# Side-chain changes in an antibody Fv against 4-hydroxybenzoyl-CoA thioesterase

The target was bacterial 4-hydroxybenzoyl-CoA thioesterase (residues unprefixed): MSLVVRKTIDIRFSEVDSMRVVWHGSYVKFLEDGRECFGDKFGLGYLDVAAQGLLIPIVDMKLSYKKSAKYGDKLVVETRFISSLAAKLIFEYTIYRKADMAVLVKAQTTQVFTDKEGQLLLCCPDFYIDWKSSVGILK

The starting Fv (heavy chain H:, light chain L:, each numbered sequentially) was: VH: QVQLVQSGAEVKKPGASVKVSCKGSGYALTGYVIHWVRQAPGQRLEWIGEIKLFDGKTKYNQKFKGRVTLTVDISASTAYMELSSLRSEDTAVYYCARALPGRWLYIWGQGTLVTVSS VL: DVVMTQSPLSLPVTPGEPASISCRSSQSLLDSNGRNRLNWYLQKPGQSPQLLIYGASRRFSGVPDRFSGSGSGTDFTLKISRVEAEDVGVYYCMQTLQIPLTFGQGTKVEIK

The predicted pose of the binder on its target:
Amino acid sequence: MSLVVRKTIDIRFSEVDSMRVVWHGSYVKFLEDGRECFGDKFGLGYLDVAAQGLLIPIVDMKLSYKKSAKYGDKLVVETRFISSLAAKLIFEYTIYRKADMAVLVKAQTTQVFTDKEGQLLLCCPDFYIDWKSSVGILK
Amino acid sequence: QVQLVQSGAEVKKPGASVKVSCKGSGYALTGYVIHWVRQAPGQRLEWIGEIKLFDGKTKYNQKFKGRVTLTVDISASTAYMELSSLRSEDTAVYYCARALPGRWLYIWGQGTLVTVSS
Amino acid sequence: DVVMTQSPLSLPVTPGEPASISCRSSQSLLDSNGRNRLNWYLQKPGQSPQLLIYGASRRFSGVPDRFSGSGSGTDFTLKISRVEAEDVGVYYCMQTLQIPLTFGQGTKVEIK
Repeated sequence: MSLVVRKTIDIRFSEVDSMRVVWHGSYVKFLEDGRECFGDKFGLGYLDVAAQGLLIPIVDMKLSYKKSAKYGDKLVVETRFISSLAAKLIFEYTIYRKADMAVLVKAQTTQVFTDKEGQLLLCCPDFYIDWKSSVGILK
Repeated sequence: QVQLVQSGAEVKKPGASVKVSCKGSGYALTGYVIHWVRQAPGQRLEWIGEIKLFDGKTKYNQKFKGRVTLTVDISASTAYMELSSLRSEDTAVYYCARALPGRWLYIWGQGTLVTVSS
Repeated sequence: DVVMTQSPLSLPVTPGEPASISCRSSQSLLDSNGRNRLNWYLQKPGQSPQLLIYGASRRFSGVPDRFSGSGSGTDFTLKISRVEAEDVGVYYCMQTLQIPLTFGQGTKVEIK
């Protein structure tokens, strides 16, 4: 089963650089929008994790910039959950220009689980195992 | 902060239907499972069913098969439980509850008293 | 259906004293991953239930550490190390292993 969400982003003026294209750093915020959309849809939001006494910091992020976007373009952020047996949240992203569905950016992020004091959890928390079962990933 | 607010008390005659609403505040409902539980006077809590909001799939206690329908209106941030063919033994307080994965019912509505009398 | 049986059904306590509540299931609540699918709830007078313990022994966020859960399989215990006035109400165990989810009869804790 594939867990995927798509979020449409309207580009704001503050997200464009002096060359009138979307600044490369703005895409990091668009990845966050994708993760928020995913969490809201599938019940894995920040507040759900915080209710467990846990945090999910990003520990790795890769972006590959294929084409530029300009002010006035609409973007589609596709966020795909990548299943792993490790105690990690791994997402793959593709950002498209909505008008022609051209691929603009490909990305991946990895998050880990920590307690409120920042100590790494080496095993999947119980709620994460239950979440995987509830969405049909774990049998 | 996050709350579930239920509709008010209802008095119904046997054979009628009741629809109890459960409105969420502080969150969209789409990513969660809402459970319904009732408590008749002097009785234990009794699970009615659950609805997964991202795909609308339901599971029901077979005791209520054919009489209960769980629905959700995402745009209104409201879940509904409709119970038909009411009997006097359906007199109870009806609760909605939001669950974390693993069926941890951690946020409960205030309850809705449904009284069934002739 | 999994039958949940609590004892005692009524538990008068003196403030500052410990309290212990037993819950027994008609079948094992261990899942295929070795986790106990048993929760504890408190329903204070005039209020909705609130989650205290999940997984038989894990305190939910914000629950005081005077509450502890133990047990495995079919036999479970909730302990309150020093009962306070705010702890009065009805305590329920609930199994989450299989549908329908089922609750114990409740244990009414009150100050004597």

Structures and outcomes alike were computed, so every ranking reflects a prediction rather than an experiment.

## Round 1: R to N at position H:98

H:R98, in CDR-H3, formed a salt bridge with target D48. With asparagine there, the design ranked lower than the start, which remained the baseline. No reliable pose emerged, but a shorter, neutral side chain presumably forfeited the charge pairing.

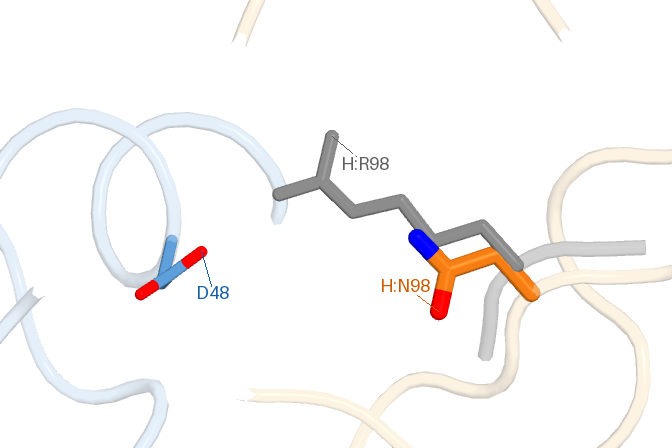
R to N at H:98 beside D48, with the old side chain gray, the new one orange and target residues blue. Only one of the repeated predictions is pictured each time, with dashes for its possible hydrogen bonds; a bond that most other predictions lack is treated as absent in the text.

## Round 2: K to H at position H:52

In CDR-H2, H:K52 donated a hydrogen bond to the backbone of target S134. Histidine was predicted to diminish binding and was dropped. Its placement was uncertain, though it may have lacked lysine's reach.

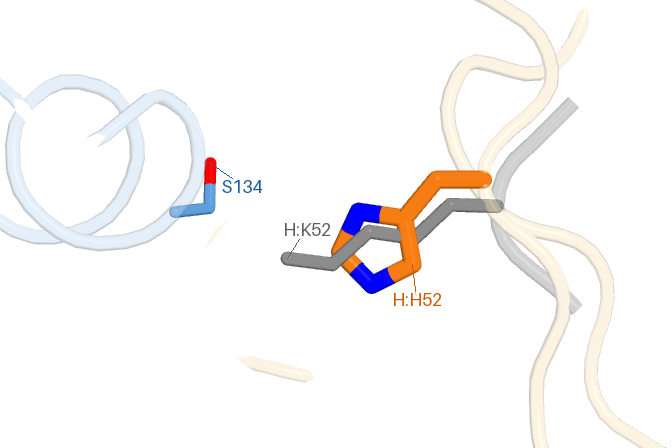
K to H at H:52, near target S134.

## Round 3: F to W at position H:54 and Y to F at position L:54

H:F54 of CDR-H2 rested against target K41, F42 and V135, while the framework residue L:Y54 grazed Q52. The pair scored below the baseline and was discarded. The complex could not be modelled confidently, and neither change could be blamed individually.

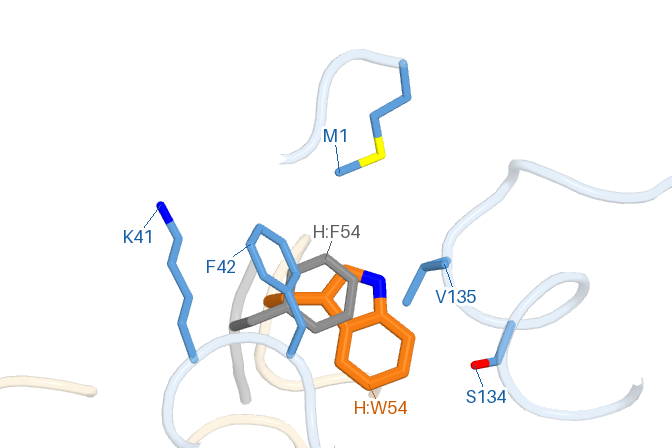
F to W at H:54, among target K41, F42 and V135.

## Round 4: G to S at position H:102

H:G102, in CDR-H3, made marginal contact with target D130. Predicted affinity decreased with serine, so glycine stayed. There was no dependable structure to explain why; the loop may need glycine's flexibility or small size.

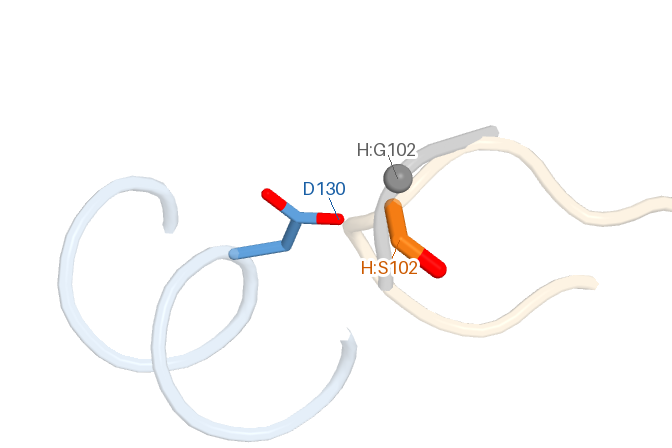
G to S at H:102, near target D130.

## Round 5: K to R at position H:52

Arginine replaced the lysine that bonded to the backbone of target S134. This design ranked higher and became the baseline. H:R52 made the same hydrogen bond, so the contacts alone did not explain the gain. Its long side chain, tipped with several donors, may meet the backbone carbonyl at a better angle.

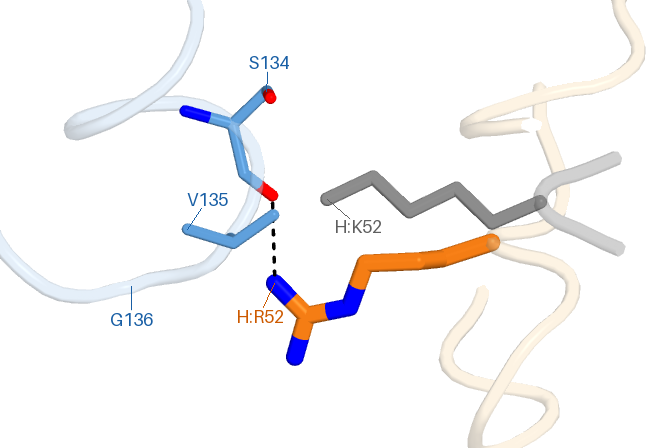
K to R at H:52, with target S134, V135 and G136.

## Round 6: Y to L at position H:32

H:Y32 of CDR-H1 had hydrogen-bonded to target D48 at the start, but in the current baseline it only brushed F42, G43 and S134. Leucine was predicted to boost binding and was carried forward. It made just a light contact with G43. A smaller nonpolar residue possibly fitted this surface more easily, although no new interaction accounted for the result.

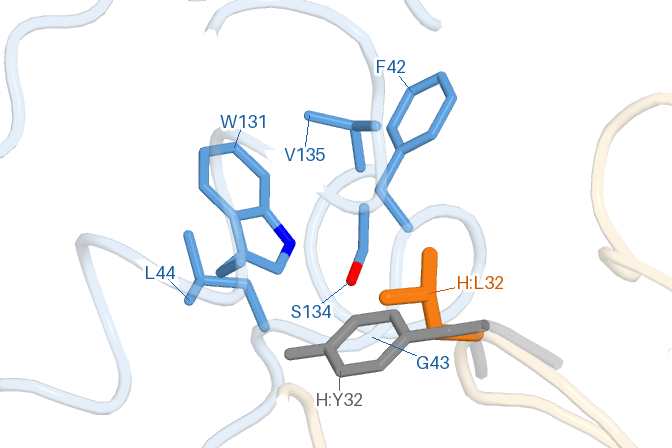
Y to L at H:32, with target F42, G43, W131 and S134.

## Round 7: R to F at position H:52

Phenylalanine took the place of H:R52, the hydrogen-bond partner of target S134. Predicted affinity decreased sharply, and arginine was retained. The ring merely skimmed S134. Having no donor group, it could not bond to the carbonyl, which probably explained much of the loss.

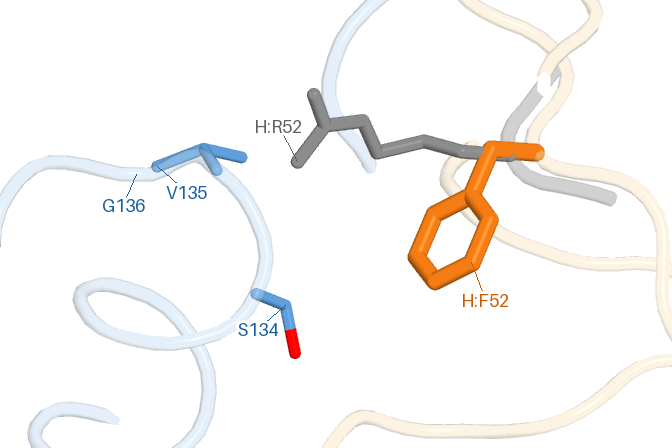
R to F at H:52, with target S134, V135 and G136.

## Round 8: R to Y at position H:98

H:R98, still paired with target D48, was changed to tyrosine. The variant scored below the baseline and was set aside. Tyrosine scarcely contacted D48, and the salt bridge between L:R58 and target D126 also disappeared. As with asparagine, the missing positive charge was the likely cause.

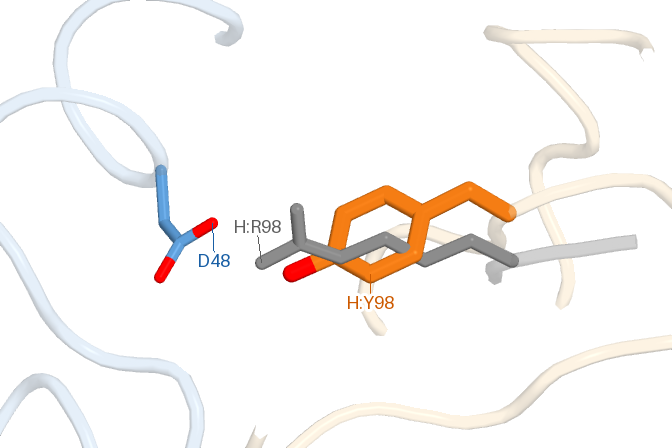
R to Y at H:98, beside target D48.

## Round 9: F to H at position H:54

Histidine replaced the phenyl ring lying against target K41, F42 and V135. The design ranked far lower and was not kept. H:H54 held K41 and F42 but lost V135, and a new hydrogen bond from H:Y27 to the backbone of target L47 did not compensate. This largely hydrophobic patch appeared to suit a nonpolar ring better than a smaller, polar one.

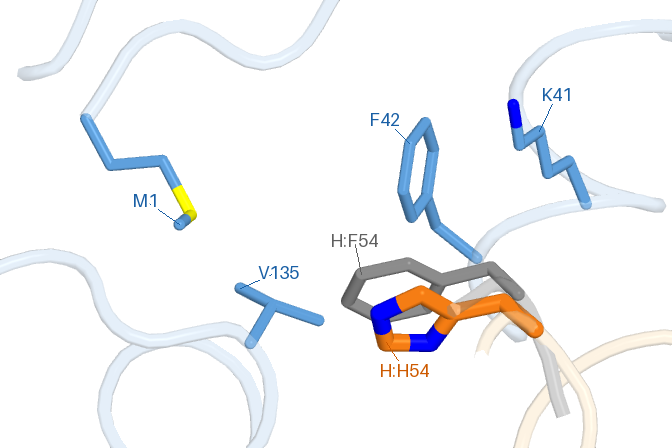
F to H at H:54, among target K41, F42 and V135.

## Round 10: W to L at position H:104

H:W104, in CDR-H3, leaned on target Q52. With leucine, predicted affinity increased, giving a new baseline. H:L104 hardly reached Q52, but H:L32 gained packing against target F42, and H:P101 against F127. Removing the bulky indole may have let the neighboring loops settle closer to the target.

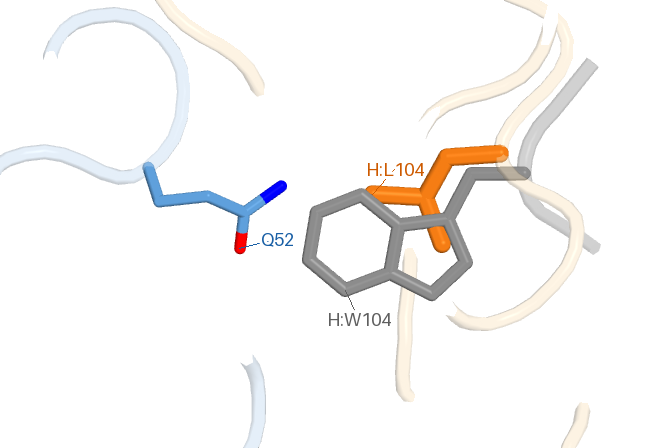
W to L at H:104, near target Q52.

## Round 11: R to D at position H:98 and R to E at position L:35

H:R98 paired with target D48. L:R35, in CDR-L1, formed salt bridges with D126 and D130, and also packed against D126 and bonded to its backbone. The double change scored far below the baseline and was rejected. No trustworthy pose was obtained. Repulsion from the target's aspartates was plausible, though each change's share was unknown.

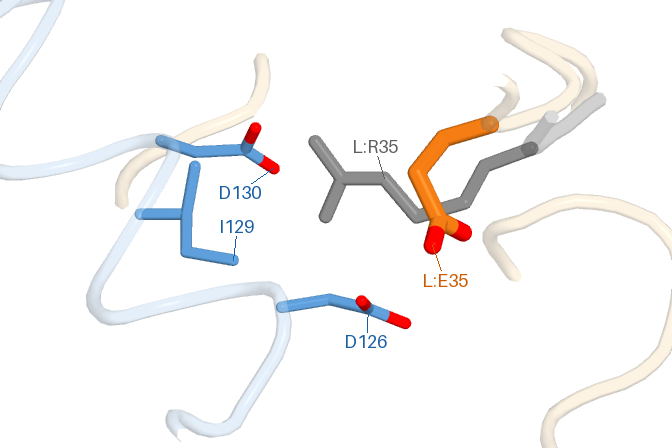
R to E at L:35, with target D126, I129 and D130.

## Round 12: P to V at position H:101

H:P101 of CDR-H3 nestled against the target's helical residues F127, D130 and W131. Valine ranked lower, so proline stayed. H:V101 lost F127, while H:L32 lost its packing against target F42 and G43. Proline's rigid ring may have held a loop shape that supported both sets of contacts.

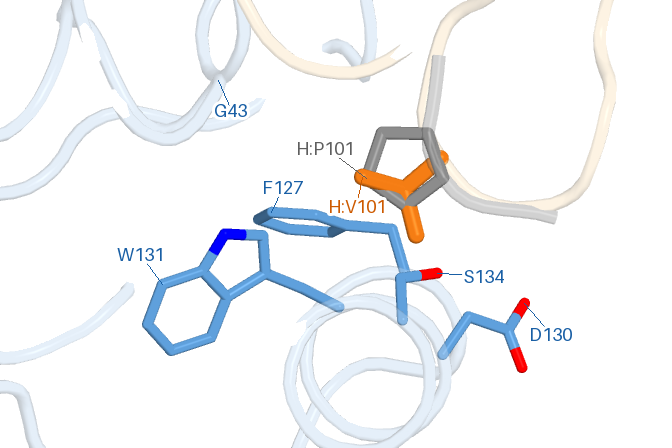
P to V at H:101, with target F127, D130 and W131.

## Round 13: L to R at position H:32 and F to K at position H:54

H:L32 now lay against target F42, G43 and W131, and H:F54 against M1, K41, F42 and V135. Together the changes were predicted to diminish binding greatly, and neither was adopted. The binding pose was unresolved. Placing two charges on a mostly nonpolar surface was probably costly, but their effects could not be separated.

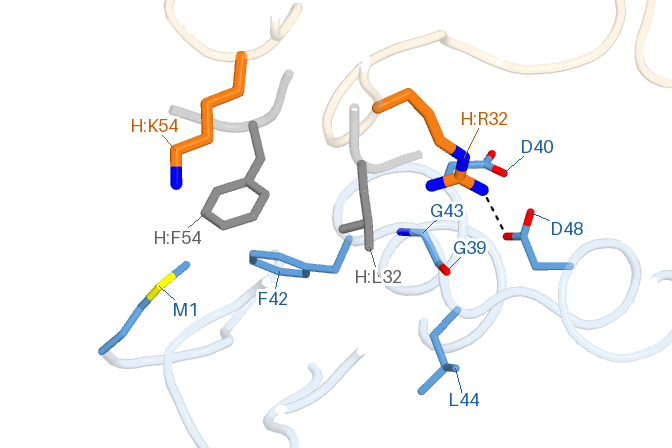
L to R at H:32 and F to K at H:54, with target M1, D40, F42, G43 and D48.

## Round 14: P to S at position H:101

Serine replaced the proline that contacted target F127, D130 and W131. Predicted affinity decreased, leaving the baseline unchanged. H:S101 traded packing against F127 for a hydrogen bond to its backbone, and H:L32 again lost F42. The added bond apparently did not make up for proline's shape and rigidity.

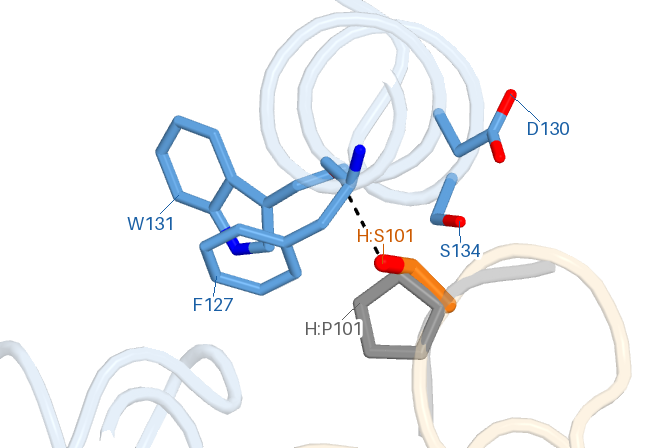
P to S at H:101, with target F127, D130 and W131.

## Round 15: L to P at position H:32

H:L32, which touched target F42, G43 and W131, was changed to proline. The variant ranked about level with the baseline, and leucine was retained. Proline made only glancing contact with G43, suggesting that modest size mattered more here than leucine's particular contacts.

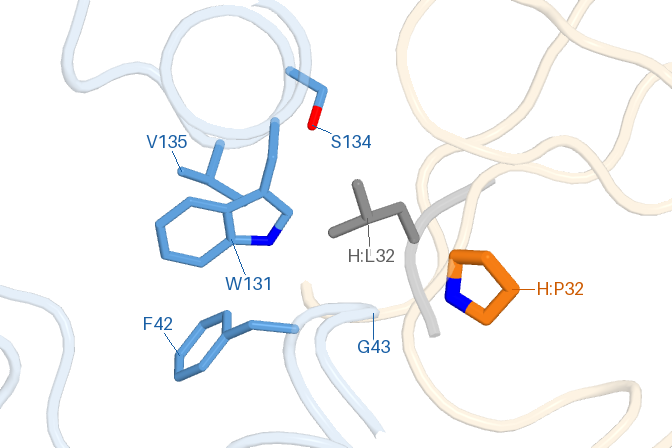
L to P at H:32, with target F42, G43 and W131.

## Round 16: Y to K at position H:27 and N to R at position L:33

H:Y27 of CDR-H1 sat against target L47, while L:N33 of CDR-L1 grazed I129. The pair scored above the baseline, and both changes were carried forward.

H:K27 formed salt bridges with target E36 and D40, and L:R33 packed against I129. Elsewhere, L:F60 gained contact with target A51, while H:G31 lost its backbone hydrogen bond with D40. Both the charge pairing and the extra packing could have contributed, since neither change was tried alone.

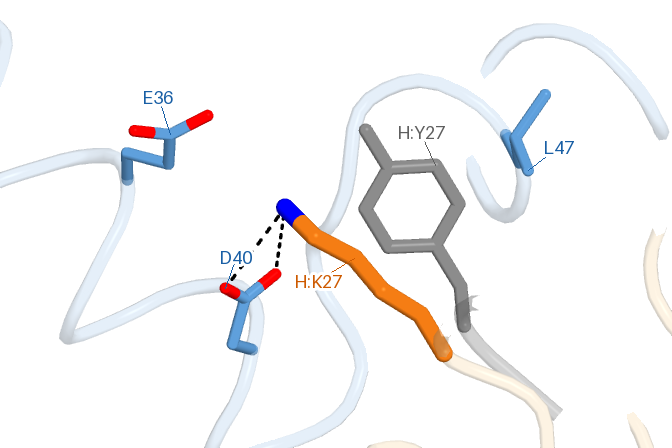
Y to K at H:27, with target E36, D40 and L47.

## Round 17: R to W at position L:33

Tryptophan replaced the arginine resting on target I129. Predicted affinity was essentially unchanged, so arginine stayed. L:W33 reached both I129 and target L138, but H:K27 lost its E36 salt bridge and D40 packing, and L:F60 lost A51. These gains and losses may have cancelled.

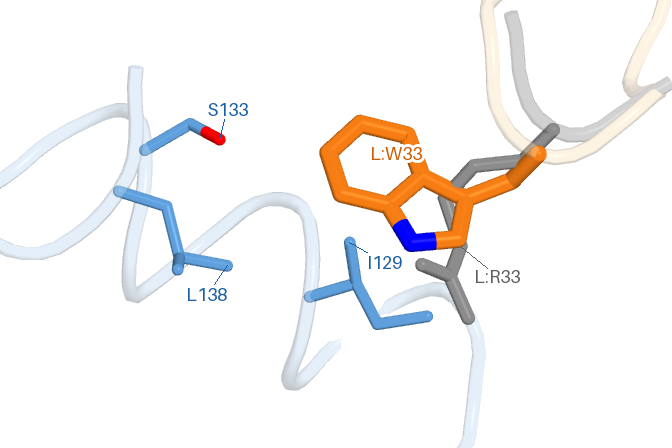
R to W at L:33, with target I129, S133 and L138.

## The resulting design

The round 16 design was the best overall and ranked far higher than the start, with a confidently predicted interface. It carried Y to K at H:27, Y to L at H:32, K to R at H:52, W to L at H:104 and N to R at L:33.

Its sequence was: VH: QVQLVQSGAEVKKPGASVKVSCKGSGKALTGLVIHWVRQAPGQRLEWIGEIRLFDGKTKYNQKFKGRVTLTVDISASTAYMELSSLRSEDTAVYYCARALPGRLLYIWGQGTLVTVSS VL: DVVMTQSPLSLPVTPGEPASISCRSSQSLLDSRGRNRLNWYLQKPGQSPQLLIYGASRRFSGVPDRFSGSGSGTDFTLKISRVEAEDVGVYYCMQTLQIPLTFGQGTKVEIK

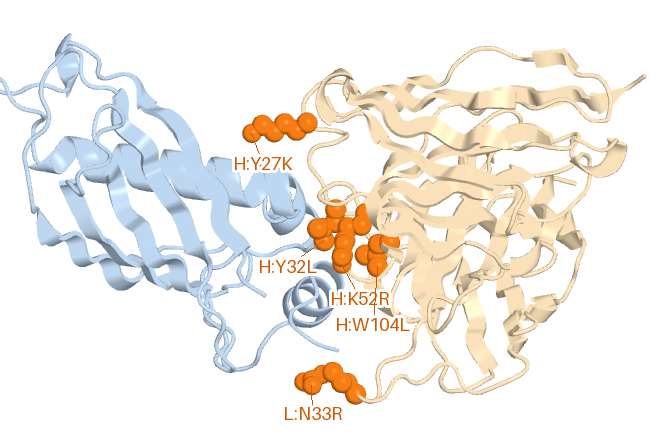
The final complex, with the target pale blue, the binder pale orange and side chains that differ from the start as orange spheres.

## What the predictions favored

The predictions favored positive side chains opposite the target's acidic residues. H:R98 paired with D48, and both single replacements ranked lower. L:R35, L:R37 and L:R58 engaged the D126 and D130 patch, and H:K27 reached E36 and D40, although none of these four was tested alone. At H:52, a long hydrogen-bond donor directed at the backbone of S134 was preferred, with arginine ahead of lysine.

The target's nonpolar surfaces favored phenylalanine at H:54 against F42 and V135, and proline at H:101 against F127 and W131. Smaller residues did well nearby: leucine or proline at H:32, glycine at H:102 and leucine at H:104. L:33 accepted either arginine or tryptophan against I129.

The changes to avoid, by these predictions, were acidic residues facing the aspartates, polar or charged residues on the F42 patch, rings at H:52, and the loss of H:P101 or H:G102.